# Changing a minibinder against a PemK/MazF family toxin

The target is a type II toxin-antitoxin system toxin of the PemK/MazF family, from the Terrabacteria group: MSIDIGGVYRVDFPNRGGGELYGPHYAVVLSDIDPGDHTLLVAPITSKKPGRKYRGGITLNTHKYQHHPRYDKCFVYIRKIQEVDSKRLTFDKVPRLSSDGQPLYDRNGRNLFYKKYTKIYQLDDTDLALLRNKIKQVIPFDW

The starting design is a 78-residue minibinder: MKPTIKQLRVHLAFAIFHFQQTKENFKSKIEFAKDNGSSKEEYIAIKKETMEKLQRIQARMYDLIEQIAEAQQAKKNQ

The binder's first helix lies along a largely hydrophobic target surface that includes Ile5, Leu30, Leu41, Ile81, Leu128, Ile135, Phe141 and Trp143. Its second helix faces the target's acidic Asp34, Asp37 and Glu83. All structures and effects here are model predictions, untested by experiment.

Each mutant is built on the current lead, initially the starting design, and compared with it. Changes carry forward only where stated.

## F14L, I16T and R56H

Binder Phe14 nestles among target Ile5, Leu30, Leu128, Leu131 and Ile135. Binder Ile16 rests on target Phe141 and Trp143, while binder Arg56 pairs with target Asp34 and touches Pro35. This mutant shows greatly reduced predicted binding. It has no reliable bound arrangement, and no single change can be blamed.

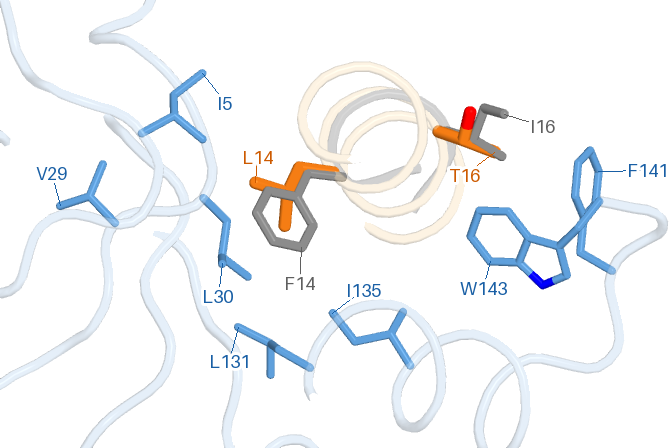
F14L and I16T overlaid on the earlier pose near target Leu30, Ile135 and Trp143, with old side chains gray, new ones orange and target residues blue. The close-ups each come from a single predicted structure, whose polar contacts are dashed; the text goes by what most predictions agree on, which may be fewer bonds.

## F17H

Binder Phe17 contacts target Leu41, Ile81, Ile135 and Ile139. F17H probably leaves the binder holding on far less tightly in the model. Histidine keeps the isoleucine contacts but loses Leu41, and its polar ring likely suits this greasy patch poorly.

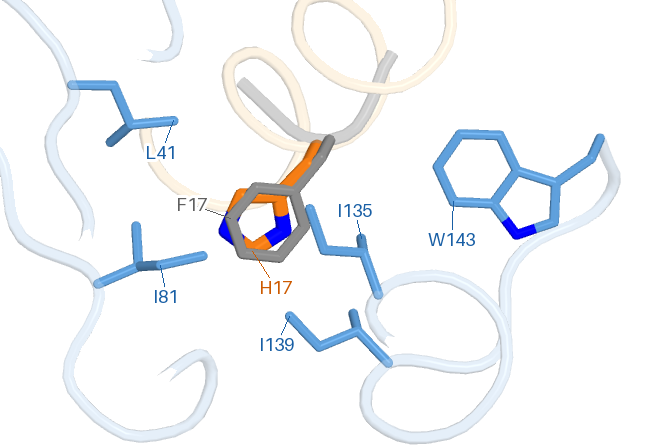
F17H beside target Leu41, Ile81, Ile135 and Ile139.

## V10Q

Binder Val10 sits against target Leu128 and Arg132. The predicted effect on the binder's hold: much looser. Glutamine keeps Leu128 and hydrogen-bonds to the backbone of target Asp125, but loses Arg132. New contacts elsewhere, including binder Arg60 with target Asp32, don't compensate, suggesting that a compact nonpolar residue fits better here.

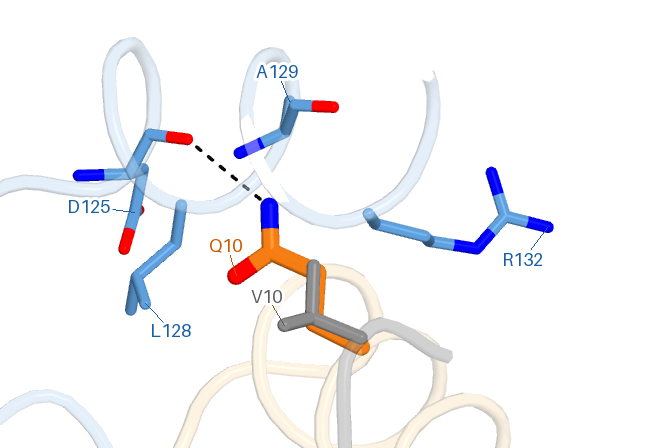
V10Q near target Asp125, Leu128 and Arg132.

## A13K, I16L and F17H

Binder Ala13 touches target Arg132 and Trp143, Ile16 meets the target's aromatic residues, and Phe17 occupies its aliphatic patch. This combination is worth a look because it severely impairs predicted binding. No dependable complex emerges. F17H is damaging alone, so we learn little about the other changes.

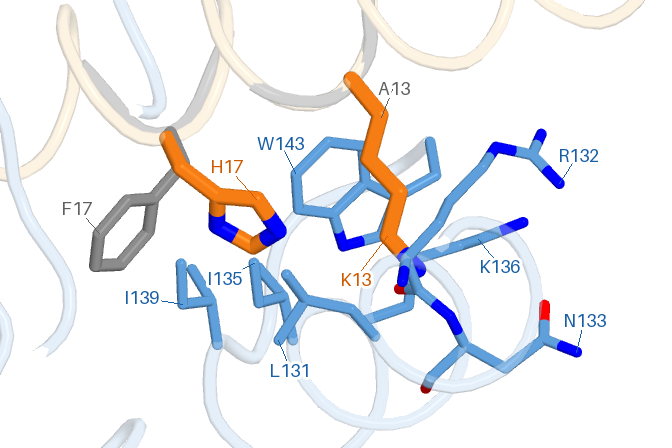
F17H and A13K overlaid on the earlier pose near target Arg132, Ile135 and Trp143.

## F14Y

This adds a hydroxyl to binder Phe14, in the pocket around target Leu30, Leu131 and Ile135. Predicted affinity is badly compromised, and the binder's placement becomes uncertain. The hydroxyl probably finds neither room nor a hydrogen-bonding partner among those hydrocarbon side chains.

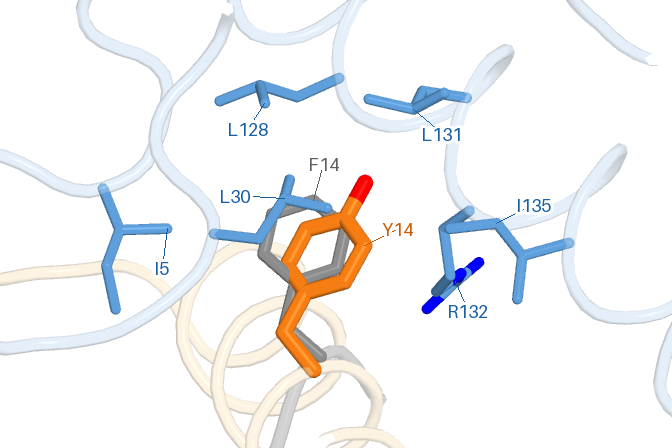
F14Y among target Ile5, Leu30, Leu131 and Ile135.

## I16Q

Binder Ile16 leans on target Phe141 and Trp143. With I16Q, the modelled binder appears to bind about as tightly. Glutamine retains only Trp143, which also gains contact with binder Phe17 and loses it with Ala13. Position 16 seems able to tolerate a polar residue.

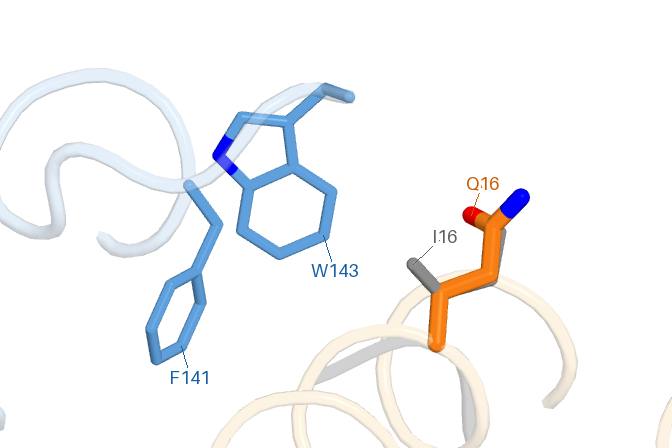
I16Q beside target Phe141 and Trp143.

## F17V, Q20E and R56K

Binder Phe17 covers the patch around target Ile81, binder Gln20 touches target Phe141, and binder Arg56 pairs with target Asp34. The mutant shows sharply reduced predicted binding, with no trustworthy docking. Valine may be too short for the patch, but the changes aren't separated.

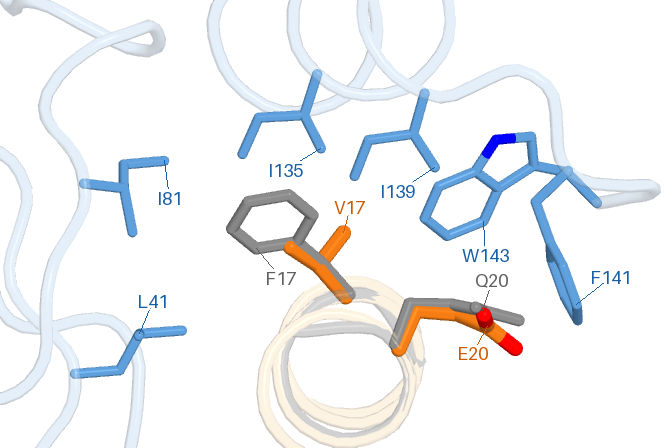
F17V and Q20E overlaid on the earlier pose near target Ile81, Ile139 and Phe141.

## R60L

Binder Arg60 only grazes target Ile5. R60L is predicted to leave binding far weaker. Leucine just brushes target Asp32, and such faint contacts don't explain the drop. Losing positive charge near an acidic loop is one possibility.

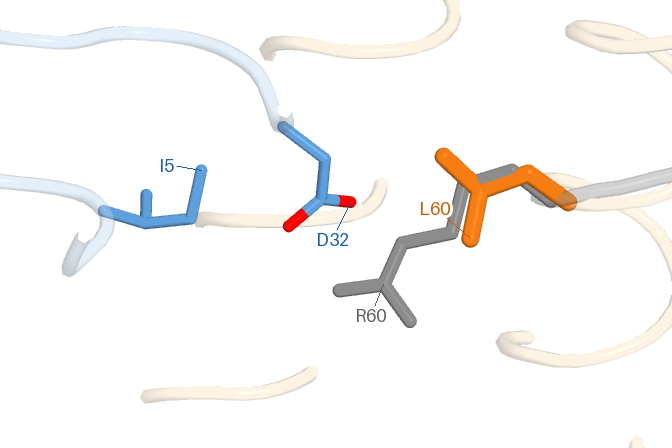
R60L near target Ile5 and Asp32.

## F14Y, I16L and R56Q

Binder Phe14 fills the pocket by target Leu30, binder Ile16 meets target Phe141 and Trp143, and binder Arg56 forms a salt bridge with target Asp34. The computed hold is much looser, without a credible bound position. F14Y alone could account for that.

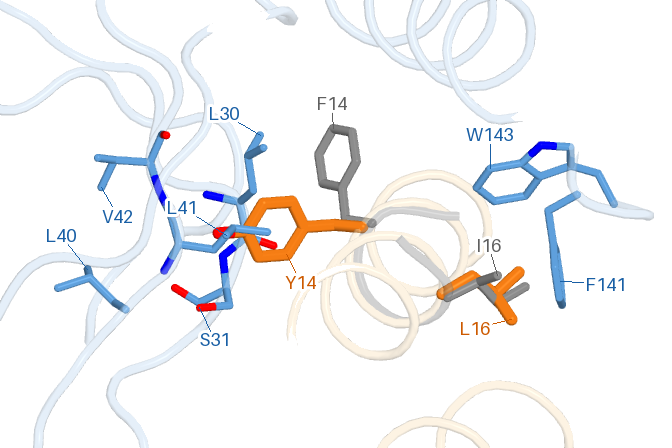
F14Y and I16L overlaid on the earlier pose, with target Leu30, Leu41, Phe141 and Trp143.

## F14M, I16M and H18Y

Alongside the hydrophobic contacts of binder Phe14 and Ile16, binder His18 touches target Leu41 and hydrogen-bonds to Glu83. This set deserves a look because it greatly impairs predicted binding. The model cannot place it reliably. Losing the ring at 14 or disturbing the hydrogen bond at 18 might contribute.

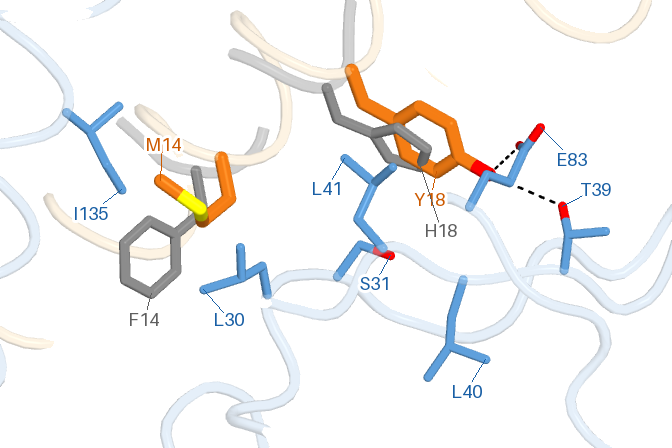
F14M and H18Y near target Leu30, Leu41 and Glu83.

## Q21L

Binder Gln21 makes only glancing contact with target Leu41 and Ile81. Predicted affinity for Q21L is improved, and it becomes the current lead.

Leucine's contacts remain faint. Binder Lys53 gains a salt bridge with target Asp34, while binder Ala13 and Ile16 lose target Trp143 and Phe141, respectively. The contacts offer no clear explanation, though leucine favors helices and may better suit this hydrophobic edge.

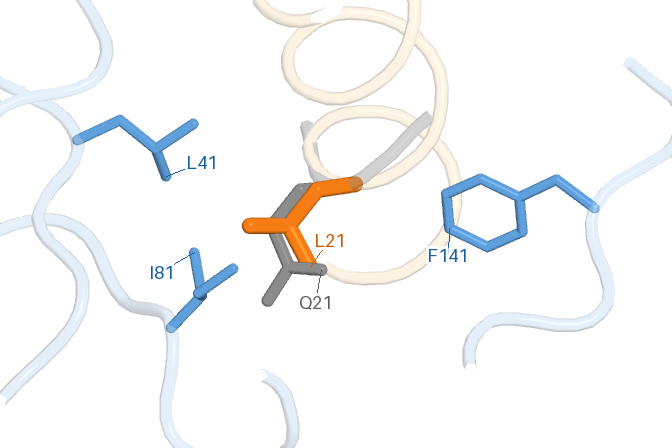
Q21L near target Leu41, Ile81 and Phe141.

## K53M

Binder Lys53 forms salt bridges with target Asp34, Asp37 and Glu83 and hydrogen-bonds to Thr39. With K53M, the modelled binder appears to bind far less tightly and has no well-defined placement. Methionine has similar reach but no charge, so the ammonium group is probably what matters.

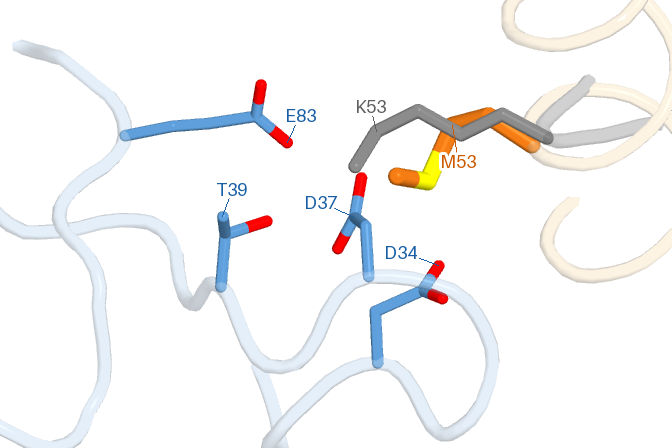
K53M overlaid on the earlier pose among target Asp34, Asp37, Thr39 and Glu83.

## Q20Y

Binder Gln20 lies against target Phe141. The Q20Y mutant shows essentially unchanged predicted binding. Tyrosine meets target Ile139 instead, binder Ile16 regains target Phe141, and binder Lys53 loses its bridge to target Asp34. These exchanges may roughly cancel.

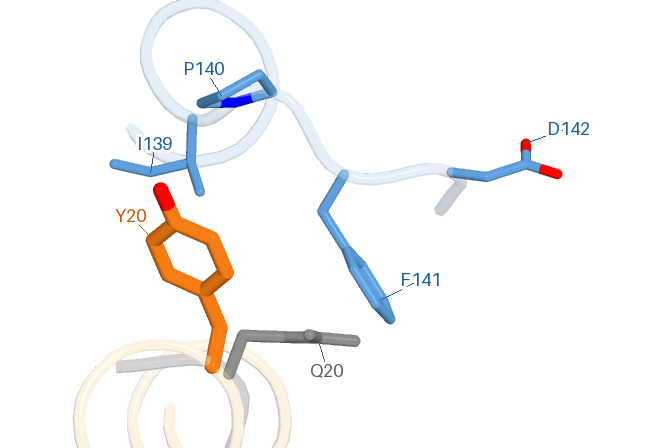
Q20Y beside target Ile139 and Phe141.

## R60K

In the current lead, binder Arg60 skims target Ile5 and Asp32. R60K is expected to leave binding about as tight. Lysine forms a salt bridge with Asp32. Taken with R60L, this suggests that positive charge matters more than which basic residue supplies it.

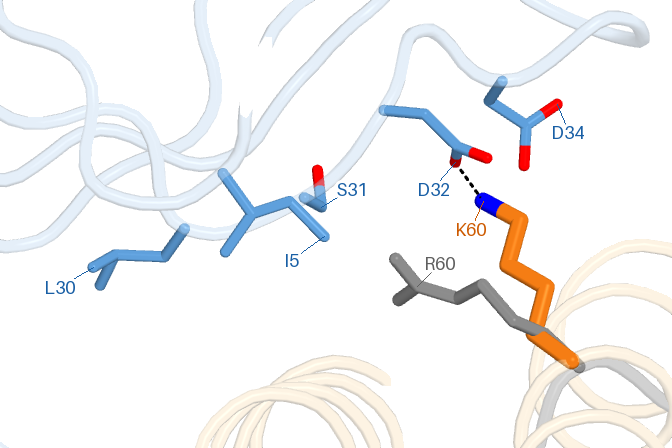
R60K near target Ile5, Asp32 and Asp34.

## K53H

Binder Lys53 ties together target Asp34, Asp37, Thr39 and Glu83. The predicted hold with histidine is looser. Only a hydrogen bond to Glu83 remains at this position, although binder Arg60 now pairs with target Asp32. Shorter and mostly neutral, histidine likely replaces only part of lysine's polar bonding, which would explain a smaller loss than with methionine.

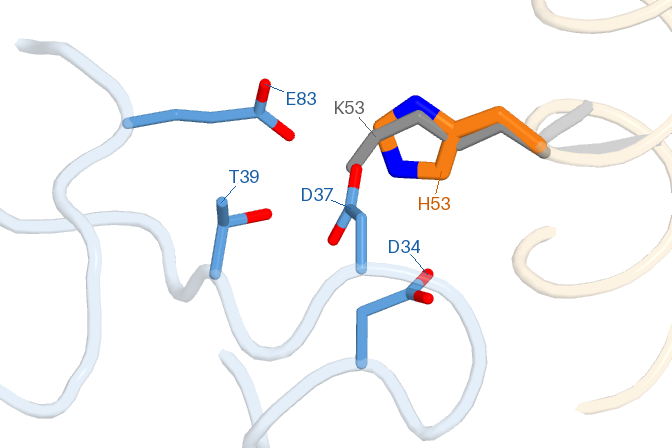
K53H among target Asp34, Asp37, Thr39 and Glu83.

## F14W

Binder Phe14 occupies its hydrophobic pocket and, in this lead, also touches target Arg132. F14W is worth a look because it impairs predicted binding. Tryptophan keeps those contacts and adds target Trp143, but its neighbors rearrange. Binder Gln7 loses target Asp125 and binder Val10 loses target Arg132, while binder Lys6 and His11 gain contacts. The bulkier ring may be nudging the helix out of place.

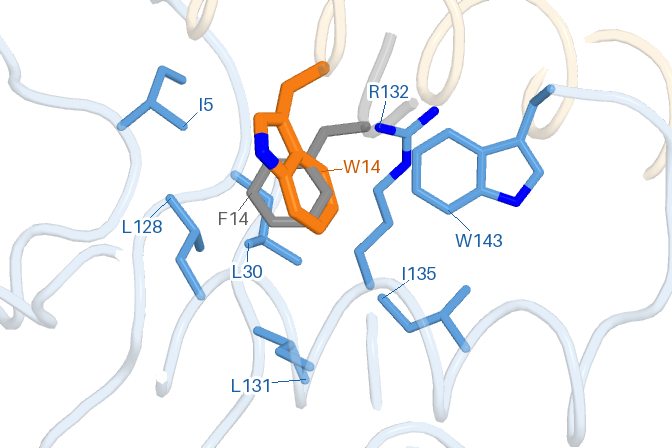
F14W among target Leu30, Arg132, Ile135 and Trp143.

## K6L, A13T and F17L

Binder Lys6 touches target Asp125, and binder Ala13 touches target Arg132. Binder Phe17 contacts target Leu41, Ile81, Ile135, Ile139 and, here, Trp143. Predicted affinity is improved, so all three changes join Q21L in the current lead.

Binder Leu6 stays against target Asp125. Binder Thr13 hydrogen-bonds to target Arg132 and reaches Trp143, while binder Leu17 keeps the aliphatic contacts and gives up Trp143. Binder Leu21 settles onto target Leu41, though binder Phe14 loses target Leu128 and the Lys53 bridge to target Asp34 lapses. The new hydrogen bond and a still-hydrophobic position 17 plausibly help, but no change can be credited individually.

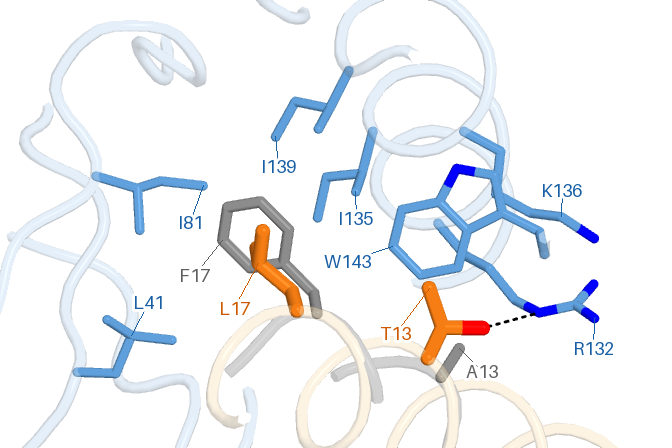
F17L and A13T near target Leu41, Ile81, Arg132 and Trp143.

## N25A

Binder Asn25 just reaches target Glu83. With N25A, the modelled binder appears to bind about as tightly. Alanine makes no persistent target contact, suggesting that the asparagine contributes little.

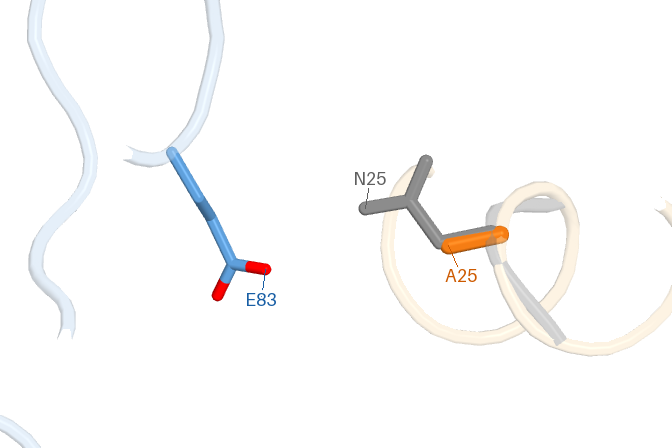
N25A near target Glu83.

## N25F

Here phenylalanine replaces binder Asn25 and its faint contact with target Glu83. The mutant shows roughly unchanged predicted binding. The ring lies against Glu83, but a carboxylate probably offers it little.

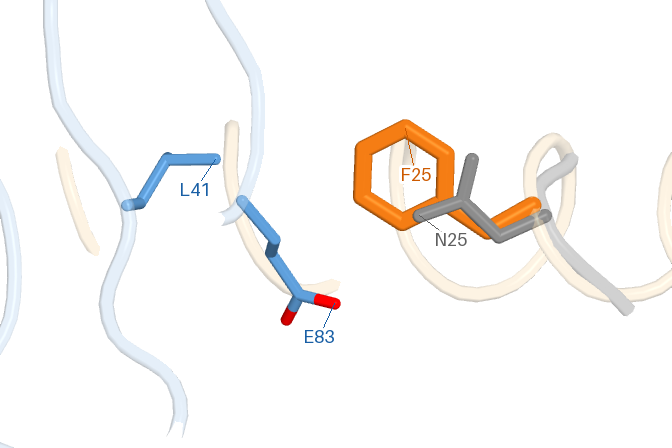
N25F near target Leu41 and Glu83.

## The final design

The best design carries K6L, A13T, F17L and Q21L. It is predicted to bind better than the start, with a confidently modelled interface.

Its sequence: MKPTILQLRVHLTFAILHFQLTKENFKSKIEFAKDNGSSKEEYIAIKKETMEKLQRIQARMYDLIEQIAEAQQAKKNQ

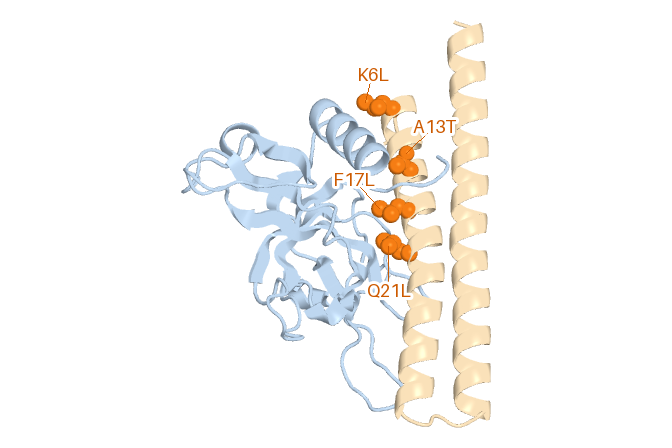
The final complex, with the target pale blue, the binder pale orange and changed side chains as orange spheres.

## What this target wants

The predictions favor a hydrophobic stripe along the binder's first helix. Keep compact Val10 against target Leu128 and Arg132, and Phe14 in the pocket by target Leu30 and Ile135. Position 17 suits phenylalanine or, in the final combination, leucine. Leucine is favored at 21, beside target Leu41. Binder Thr13 and His18 supply hydrogen bonds to target Arg132 and Glu83, though neither is tested alone.

On the second helix, the predictions favor Lys53 in the target's acidic cluster and arginine or lysine at 60. Binder Arg56 pairs with target Asp34, but is only ever changed alongside other residues.

They disfavor glutamine at 10, tyrosine or tryptophan at 14, histidine at 17, and loss of positive charge at 53 or 60. Binder positions 16, 20 and 25 tolerate the single changes tried, with no predicted gain.